The target is a thioredoxin domain-containing protein from Clostridium.

Target sequence: MIDLTKGLSFNEYLEKQHQKYGDVQDKAYDETSLSEITKEEVKKLEKPVHAAVFTEGFCPDCIVTIPFIQRMAEENPNLKLHFMPRTGFETFLEEAVGDARIPTIITFDENMNPKGAYVETPKGLRDKMVGLSGDDKKALVVDYRAGKYNNLVEKDLLEIIL

Starting binder: NELDLSLLSPEERALYKEYEPVLEEYPEAAKEFFEERMGVGGYSDPREASREAKTNPEARMALDDFMQMLSYPGVREEIEERAAQ

The two are predicted to dock like this:
């Protein structure tokens, strides 16, 4: 059973990585906003949901994803985030979602029953990659990390929260 | 070009030592593997990232990301499979 009390707050998470990586995550957070539809949907959450957010500051996909879940928590205090390192949780992640890749966000209801999981990238992005050449996949990843598919991140995160 | 081992933890040094022959023997397959995962700053080789990592946060991120990728099970086998095609 995972112990979420060992998780960091978002501000503690940011501070942990400033010495090595500077303000890269800070800038991504500052530049990220939720669509109005996503804000409306997250406000509908009426019971506590706990999110174990497995992330490391060097991870480019974490840099993209973390701002969205943090902005969602800012819209509704029922969404409670616990920022966890990947280091030391590899076996847990492999057992829980079959893969120790990051970012991984696992949500739990108020009784700590599992609700859902988001693993690495949105399903819609992976669907777009099917059948693409290596070069076309690289171009898609560049577009994704530049924010072209932020709606797919928002969609998948809402699905594991609500 | 040599990776600056002072930037790595003891566990990371052991991991790099294990994988260095694979990266040297199959440089194009390793480059393709890492490029498909798209590290920060456009680096495709941890030695390249290490040259700048003391002064460039993106290079340090790229180095740490490469070292974590090497820690995943099956990475050596995947690089070797790419090279055998």
């Amino acid at each position: 059973m995972i112990d979420l009390t060992k998780g960091l707050s978002f501000n503690e998470y940011l501070e942990k990585q400033h010495q090595k990586y500077g303000d890269v995550q800070d800038k991504a957070y500052d530049e990220t906003s939720l669509s109005e539809i996503t804000k409306e949907e997250v406000k509908k959450l009426e019971k506590p949901v706990h999110a174990a957010v497995f992330t490391e500051g060097f991870c480019p996909d974490c840099i993209v994803t973390i701002p969205f879940i943090q902005r969602m928590a800012e819209e509704n205090p029922n969404l409670k985030l616990h920022f966890m390192p990947r280091t030391g949780f590899e076996t847990f992640l492999e057992e829980a979602v079959g893969d120790a890749r990051i970012p991984t966000i696992i949500t739990f209801d108020e009784n700590m029953n599992p609700k859902g999981a988001y693993v690495e990238t949105p399903k819609g992005l992976r669907d777009k990659m099917v059948g693409l050449s290596g070069d076309d996949k690289k171009a898609l990843v560049v577009d994704y990390r530049a924010g072209k598919y932020n709606n797919l991140v928002e969609k998948d995160l809402l699905e594991i929260i609500l | 070009n040599e990776l600056d081992l002072s930037l790595l933890s003891p566990e990371e040094r052991a991991l790099y030592k294990e994988y260095e022959p694979v990266l040297e023997e199959y440089p194009e397959a390793a480059k393709e593997f890492f490029e498909e995962r798209m590290g920060v700053g456009g680096y495709s080789d941890p030695r390249e990232a290490s040259r700048e990592a003391k002064t460039n946060p993106e290079a340090r991120m790229a180095l740490d990301d490469f070292m974590q990728m090497l820690s995943y099970p099956g990475v050596r086998e995947e690089i070797e499979e790419r090279a055998a095609q």

Every structure and every change in binding described here is predicted, not measured.

## Design 1: E36R and D64L

Would you expect E36R with D64L to help this binder engage the target?

Result: No, they should hinder engagement severely, and no reliable binding mode emerges. Binder E36, in helix 2, only grazes target K138. Binder D64, in helix 4, forms a salt bridge with target K20, hydrogen-bonds to Y21 and lies against Y21 and F58. Leucine cannot make those polar bonds, though either mutation could be responsible. The starting binder remains the parent sequence.

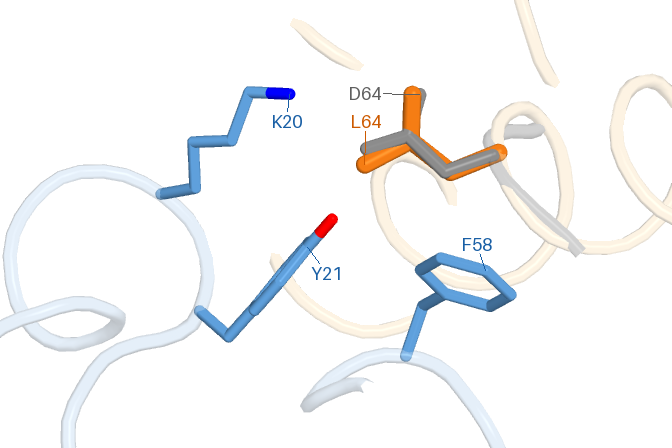
D64L laid onto the parent's pose near target K20, Y21 and F58, with the old side chain gray, the new one orange and target residues blue. In every panel, a dashed line is a polar contact in that particular model; the discussion ignores those that don't recur across predictions.

## Design 2: Y72F

Is Y72F a good idea or a bad idea for binding?

Result: A bad idea here; predicted binding drops sharply, and the binder's placement becomes uncertain. Binder Y72, in a loop, rests against target R86 and R101. Phenylalanine removes only the hydroxyl, which has no evident hydrogen bond, so the contacts do not explain the loss.

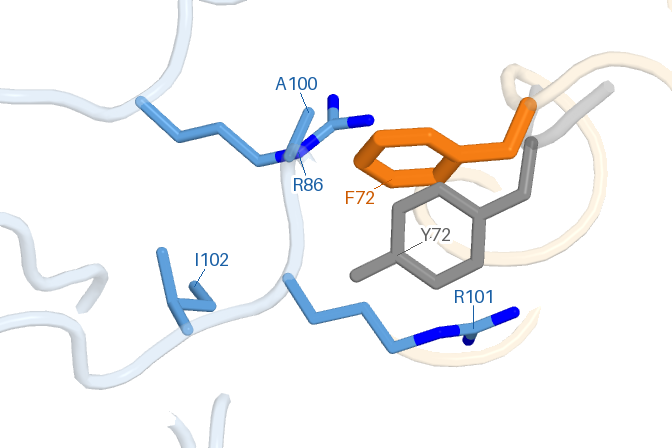
Y72F laid onto the parent's pose near target R86, A100, R101 and I102.

## Design 3: Q68S

Is the Q68S variant a poorer binder than the parent sequence?

Result: Yes, it is predicted to be poorer. Binder Q68, in helix 4, fits against target F58, R86 and I102. Serine keeps F58 and gains hydrogen bonds to R86, but no longer nestles against R86 or I102. Binder M38 also loses touch with target K138. Filling this space seems to matter more than adding hydrogen bonds.

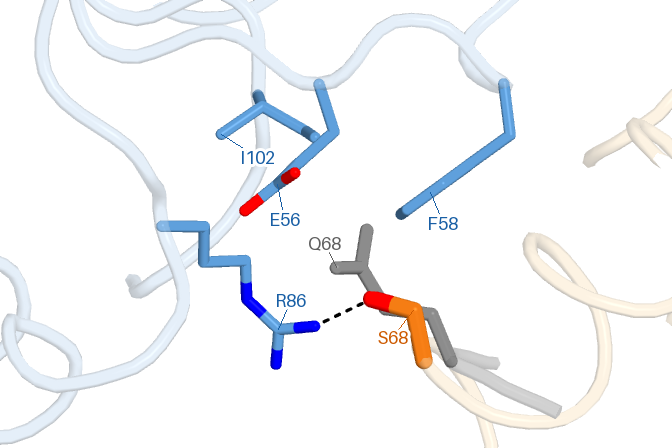
Q68S beside target F58, R86 and I102.

## Design 4: P57W and Y72D

Should P57W with Y72D be avoided?

Result: Yes, modelled binding falls steeply, leaving no dependable complex. Binder P57, in helix 4, sits against target Y21, where tryptophan may be too bulky. Aspartate at binder position 72 offers a complementary charge to target R86 and R101 but gives up the ring that lay against them. The two effects cannot be separated.

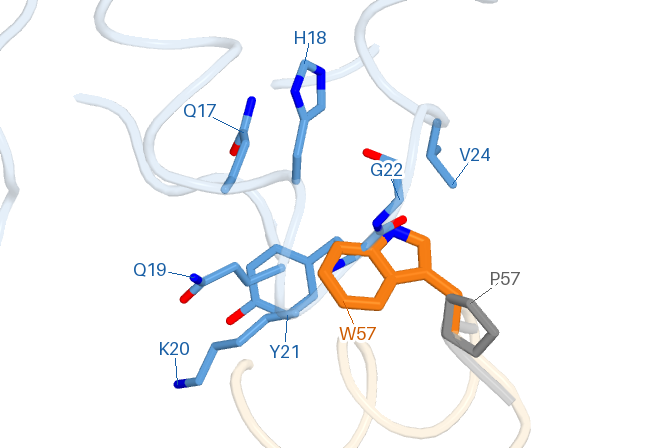
P57W laid onto the parent's pose near target K20, Y21, G22 and V24.

## Design 5: R37E

Would R37E hurt how this binder sticks to the target?

Result: Yes, it is predicted to hurt badly, with no convincing docked arrangement. Binder R37, in helix 2, lies near target R101, so reversing its charge might be expected to relieve repulsion. That contact does not account for the outcome, and the arginine may have some other role.

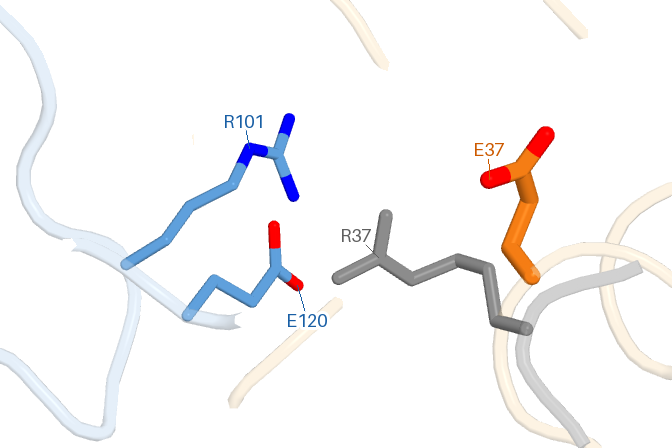
R37E laid onto the parent's pose near target R101 and E120.

## Design 6: V40S

Would you expect V40S to help the binder engage the target?

Result: No, it should hinder engagement. Binder V40, in a loop, leans on target P60. Serine loses that contact and only brushes V142, while binder M38 slips away from target K138. A polar hydroxyl probably suits these nonpolar neighbors poorly.

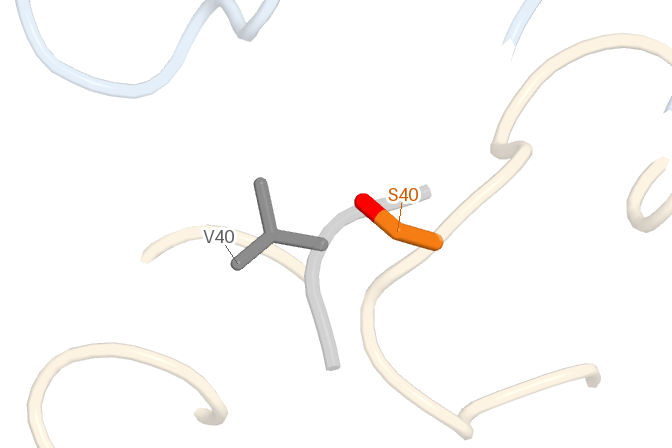
V40S, with the old binder laid onto the new pose and no target residue close enough to draw.

## Design 7: R60Q and D65E

Are R60Q and D65E together a good idea or a bad idea?

Result: A bad idea; computed binding drops. In binder helix 4, R60 lies against target Y21 and near the like-charged K20. Glutamine touches K20 but loses Y21. Binder D65 contacts target F58, and glutamate extends this to P60, while binder M38 loses target K138. Giving up Y21 or pushing a charge farther onto a nonpolar patch could each be costly.

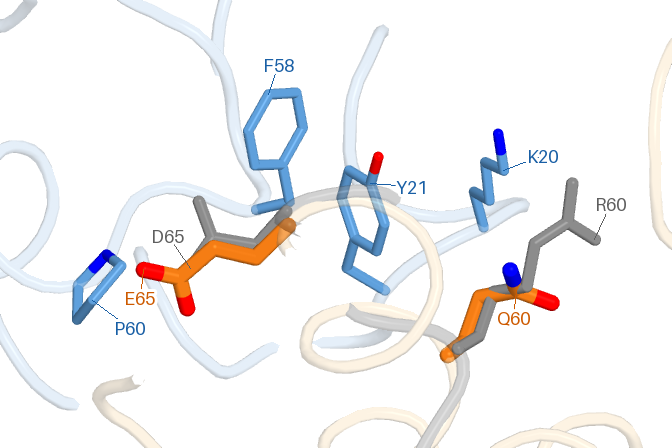
R60Q and D65E beside target K20, Y21, F58 and P60.

## Design 8: R37E and D64W

Is the variant with R37E and D64W a poorer binder than the parent sequence?

Result: Yes, far poorer in the prediction, which cannot place it reliably. Tryptophan at binder position 64 cannot reproduce aspartate's salt bridge with target K20 and may crowd Y21 and F58. However, R37E alone already causes a large loss, so little can be learned about the tryptophan.

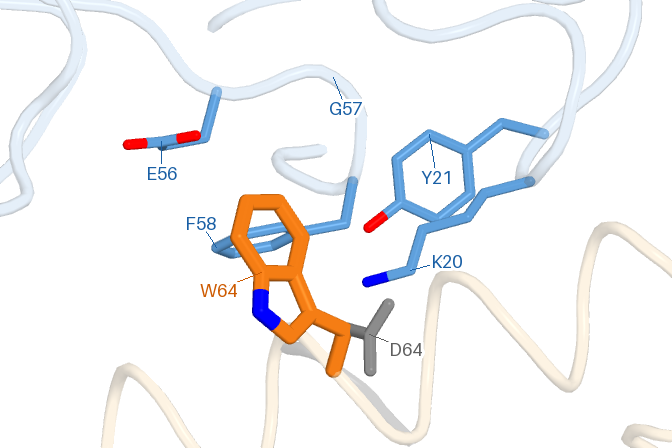
D64W laid onto the parent's pose near target K20, Y21 and F58.

## Design 9: P57S

Should P57S be avoided?

Result: Yes, predicted binding plunges, and no clear bound position remains. This single change removes the binder's proline ring from beside target Y21. Proline often stacks well against aromatic rings and also stiffens the backbone, and serine may fail on either count.

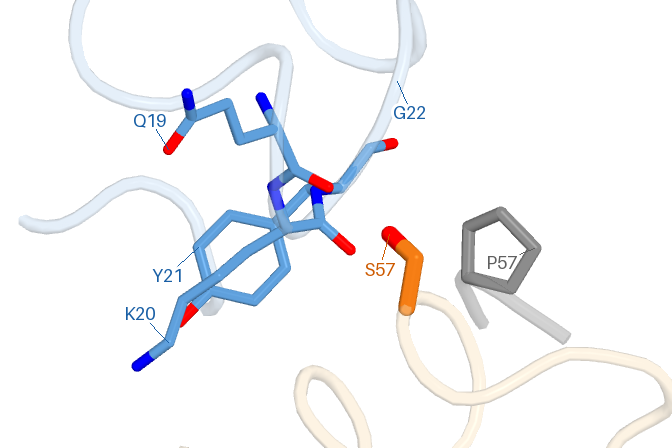
P57S laid onto the parent's pose near target K20, Y21 and G22.

## Design 10: Y72K

Would Y72K hurt how the binder sticks?

Result: Yes, it is predicted to hurt greatly, and the complex becomes ill-defined. Lysine replaces the binder's ring with a positive charge next to target R86 and R101. Repulsion is plausible, but phenylalanine and aspartate (the latter with P57W) also fare badly here, so charge cannot be the whole story.

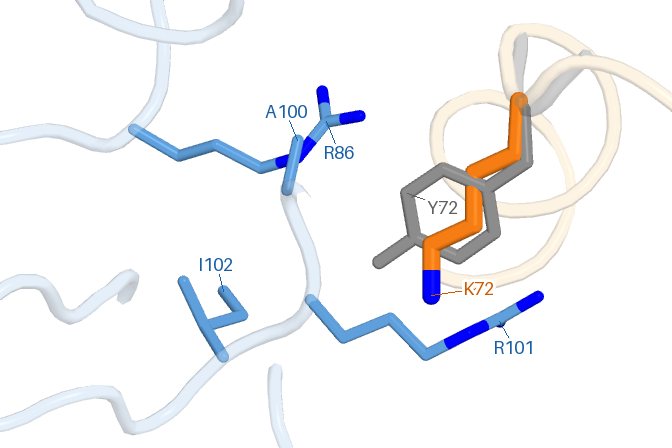
Y72K laid onto the parent's pose near target R86, A100, R101 and I102.

## Design 11: E35R and D65F

Would you expect E35R with D65F to help engagement?

Result: No, predicted engagement seems unaffected, and the parent sequence stays. Binder E35, in helix 2, forms a salt bridge with target K138, which arginine merely skims. Phenylalanine at binder position 65 covers target P60 as well as F58, while binder R60 loses target Y21. A gain from the ring may offset the lost contacts, though neither mutation is tested alone.

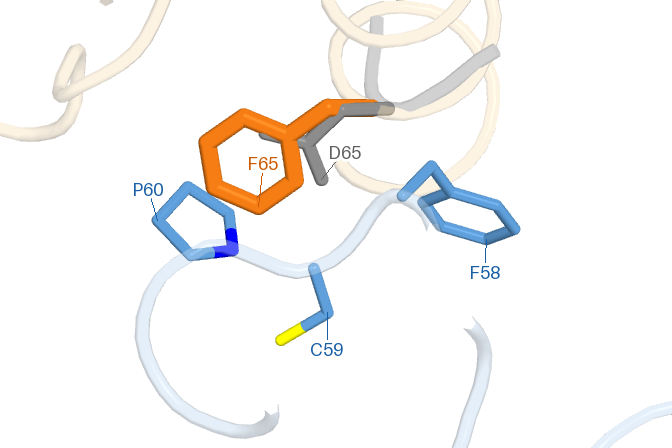
D65F beside target F58, C59 and P60.

## Design 12: R60G

Is R60G a good idea or a bad idea for binding?

Result: A bad idea; binding is expected to fall drastically, with no trustworthy fit to the target. Glycine removes the binder's positive charge near target K20, but also the side chain lying against Y21. Since glycine favors helices poorly, it may loosen helix 4 as well.

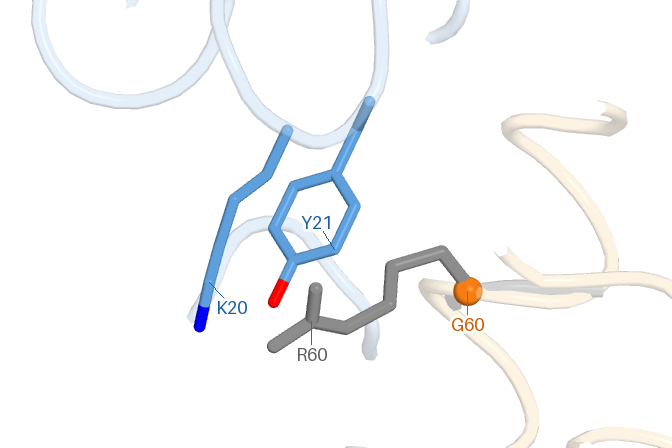
R60G laid onto the parent's pose near target K20 and Y21.

## Design 13: D64E and D65E

Is the variant with D64E and D65E a poorer binder than the parent sequence?

Result: Yes, it is modelled as much poorer, and its placement is doubtful. Both binder side chains keep their charge and grow by one carbon. D65E also appears in the milder loss of design 7, which hints that position 64 needs aspartate's exact reach to meet target K20, Y21 and F58. The pairing leaves that unproven.

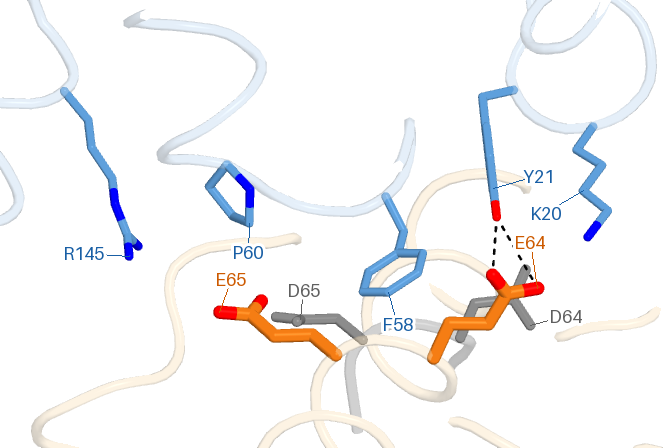
D64E and D65E beside target K20, Y21, F58 and P60.

## Design 14: D65Y

Should D65Y be avoided?

Result: No, it boosts predicted binding, and this design becomes the parent sequence. Where the binder's aspartate touched only target F58, tyrosine spreads across F58, C59 and P60. An aromatic ring probably suits this largely nonpolar patch better than a carboxylate does. Binder V40 now meets target V142, and binder M38 loses target K138, suggesting that the latter contact is dispensable.

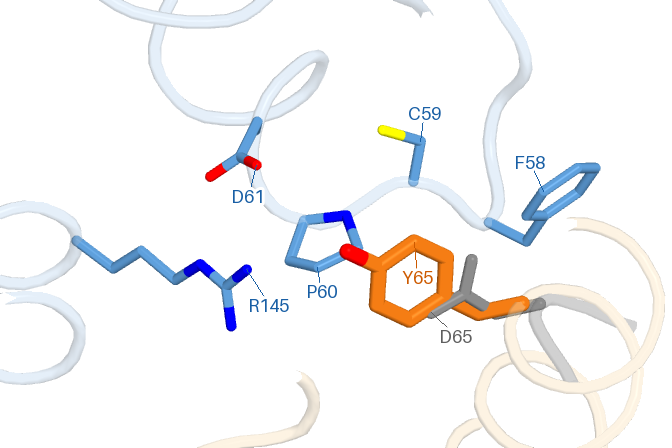
D65Y beside target F58, C59 and P60.

## Design 15: R37G

Would R37G hurt how the binder sticks?

Result: Yes, it is predicted to hurt a great deal. Binder R37 now makes a backbone hydrogen bond to target R145, and glycine keeps it. Elsewhere, binder V40 shifts from target V142 to P60, and binder D64 no longer lies snugly against target Y21. Since glutamate also fares badly here, arginine itself may help hold the binder in shape or in position.

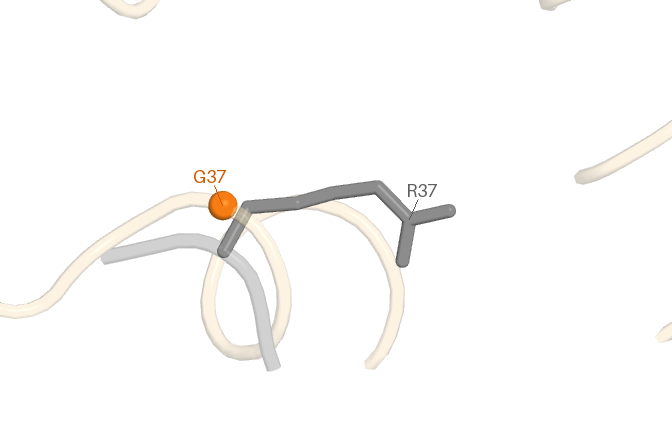
R37G, with no target residue close enough to draw.

## Design 16: V40A and Q68H

Would you expect V40A with Q68H to help engagement?

Result: Yes, they should help, and both join Y65 in the new parent sequence. In the binder, A40 keeps valine's contact with target V142, and H68 keeps glutamine's contacts with target F58, R86 and I102. Unlike the serines tried earlier, alanine stays nonpolar and histidine still fills its space. The unchanged partners do not explain the gain, and neither mutation can be credited alone.

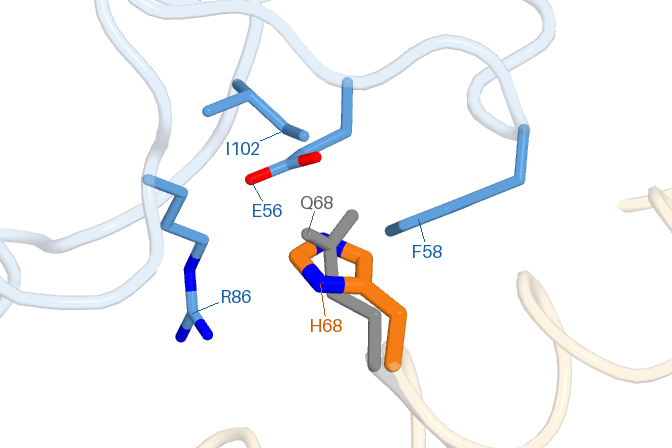
Q68H beside target F58, R86 and I102.

## Design 17: Y72F

On this parent sequence, is Y72F a good idea or a bad idea?

Result: Neither, really; computed binding holds steady, and Y72 is retained. The binder's tyrosine now rests on target R101, and phenylalanine touches both R101 and A100. The contrast with design 2 shows that a mutation's effect depends on its background. Perhaps the improved interface tolerates a change that the starting one could not.

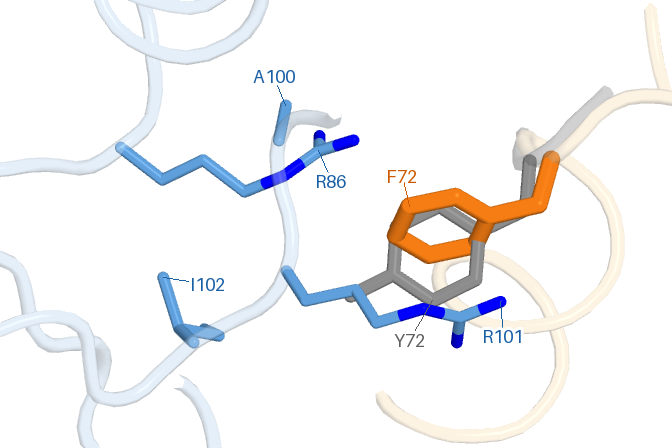
Y72F beside target R86, A100, R101 and I102.

## Design 18: Y19K and A62N

Is the variant with Y19K and A62N a poorer binder than the parent sequence?

Result: No, it is predicted to be equivalent, and neither mutation is kept. Binder positions 19 (helix 1) and 62 (helix 4) make no lasting target contact before or after. Binder Y72 gains a hydrogen bond to the backbone of target A100. Three binder contacts lapse: E36 with target G134, R37's backbone bond to target R145, and D64's salt bridge with target K20. None of these appears indispensable in this background.

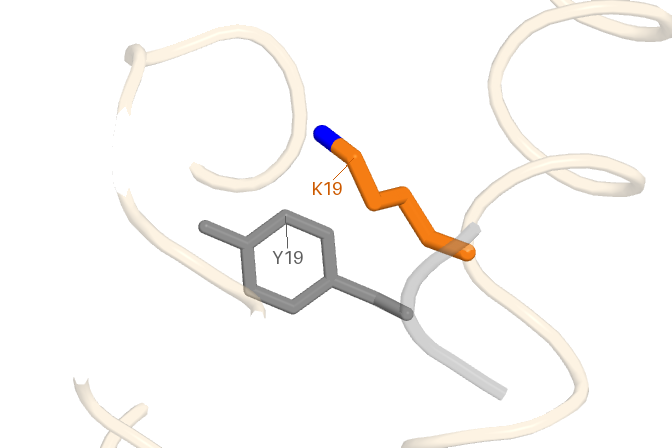
Y19K, with no target residue close enough to draw.

## What the target wants from a binder

The best overall is design 16, carrying V40A, D65Y and Q68H. It has a confidently modelled interface and is predicted to bind far better than the starting binder.

Final binder: NELDLSLLSPEERALYKEYEPVLEEYPEAAKEFFEERMGAGGYSDPREASREAKTNPEARMALDYFMHMLSYPGVREEIEERAAQ

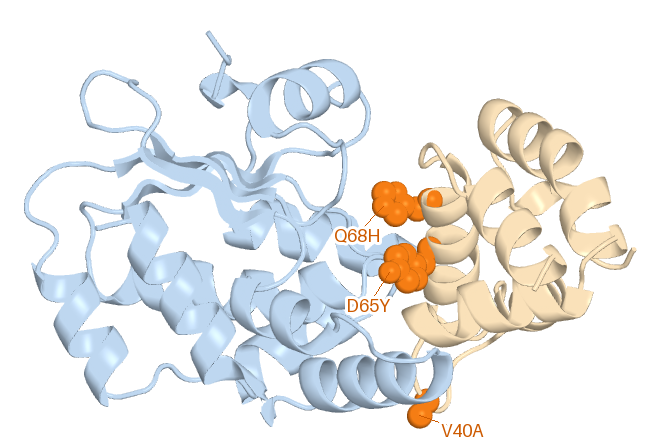
The final complex, with the target pale blue, the binder pale orange and side chains that differ from the start shown as orange spheres.

The predictions favor an interface carried by binder helix 4 against two aromatic target residues, Y21 and F58. Around Y21, they favor the binder's proline at 57, a long arginine at 60 and a short aspartate at 64, although 64 is only ever changed alongside another position. Binder M61, never mutated, contacts both rings and target V24. Binder position 65 prefers an aromatic ring over target F58 and P60, with tyrosine giving the only gain traceable to one mutation. Position 68 favors a side chain large enough to reach target R86 and I102, such as histidine. Position 72 favors a ring against target R101, with tyrosine the safer choice.

Binder helix 2 and the following loop supply a second patch. Here the predictions favor keeping R37, a small nonpolar residue at 40 against target V142, and, more tentatively, E35 opposite target K138. Binder M38 adds a backbone hydrogen bond to target R145.

The predictions disfavor serine at binder positions 40, 57 and 68, glycine at 37 and 60, and a charged residue at 72. They also warn against removing an arginine merely because it lies near a like charge.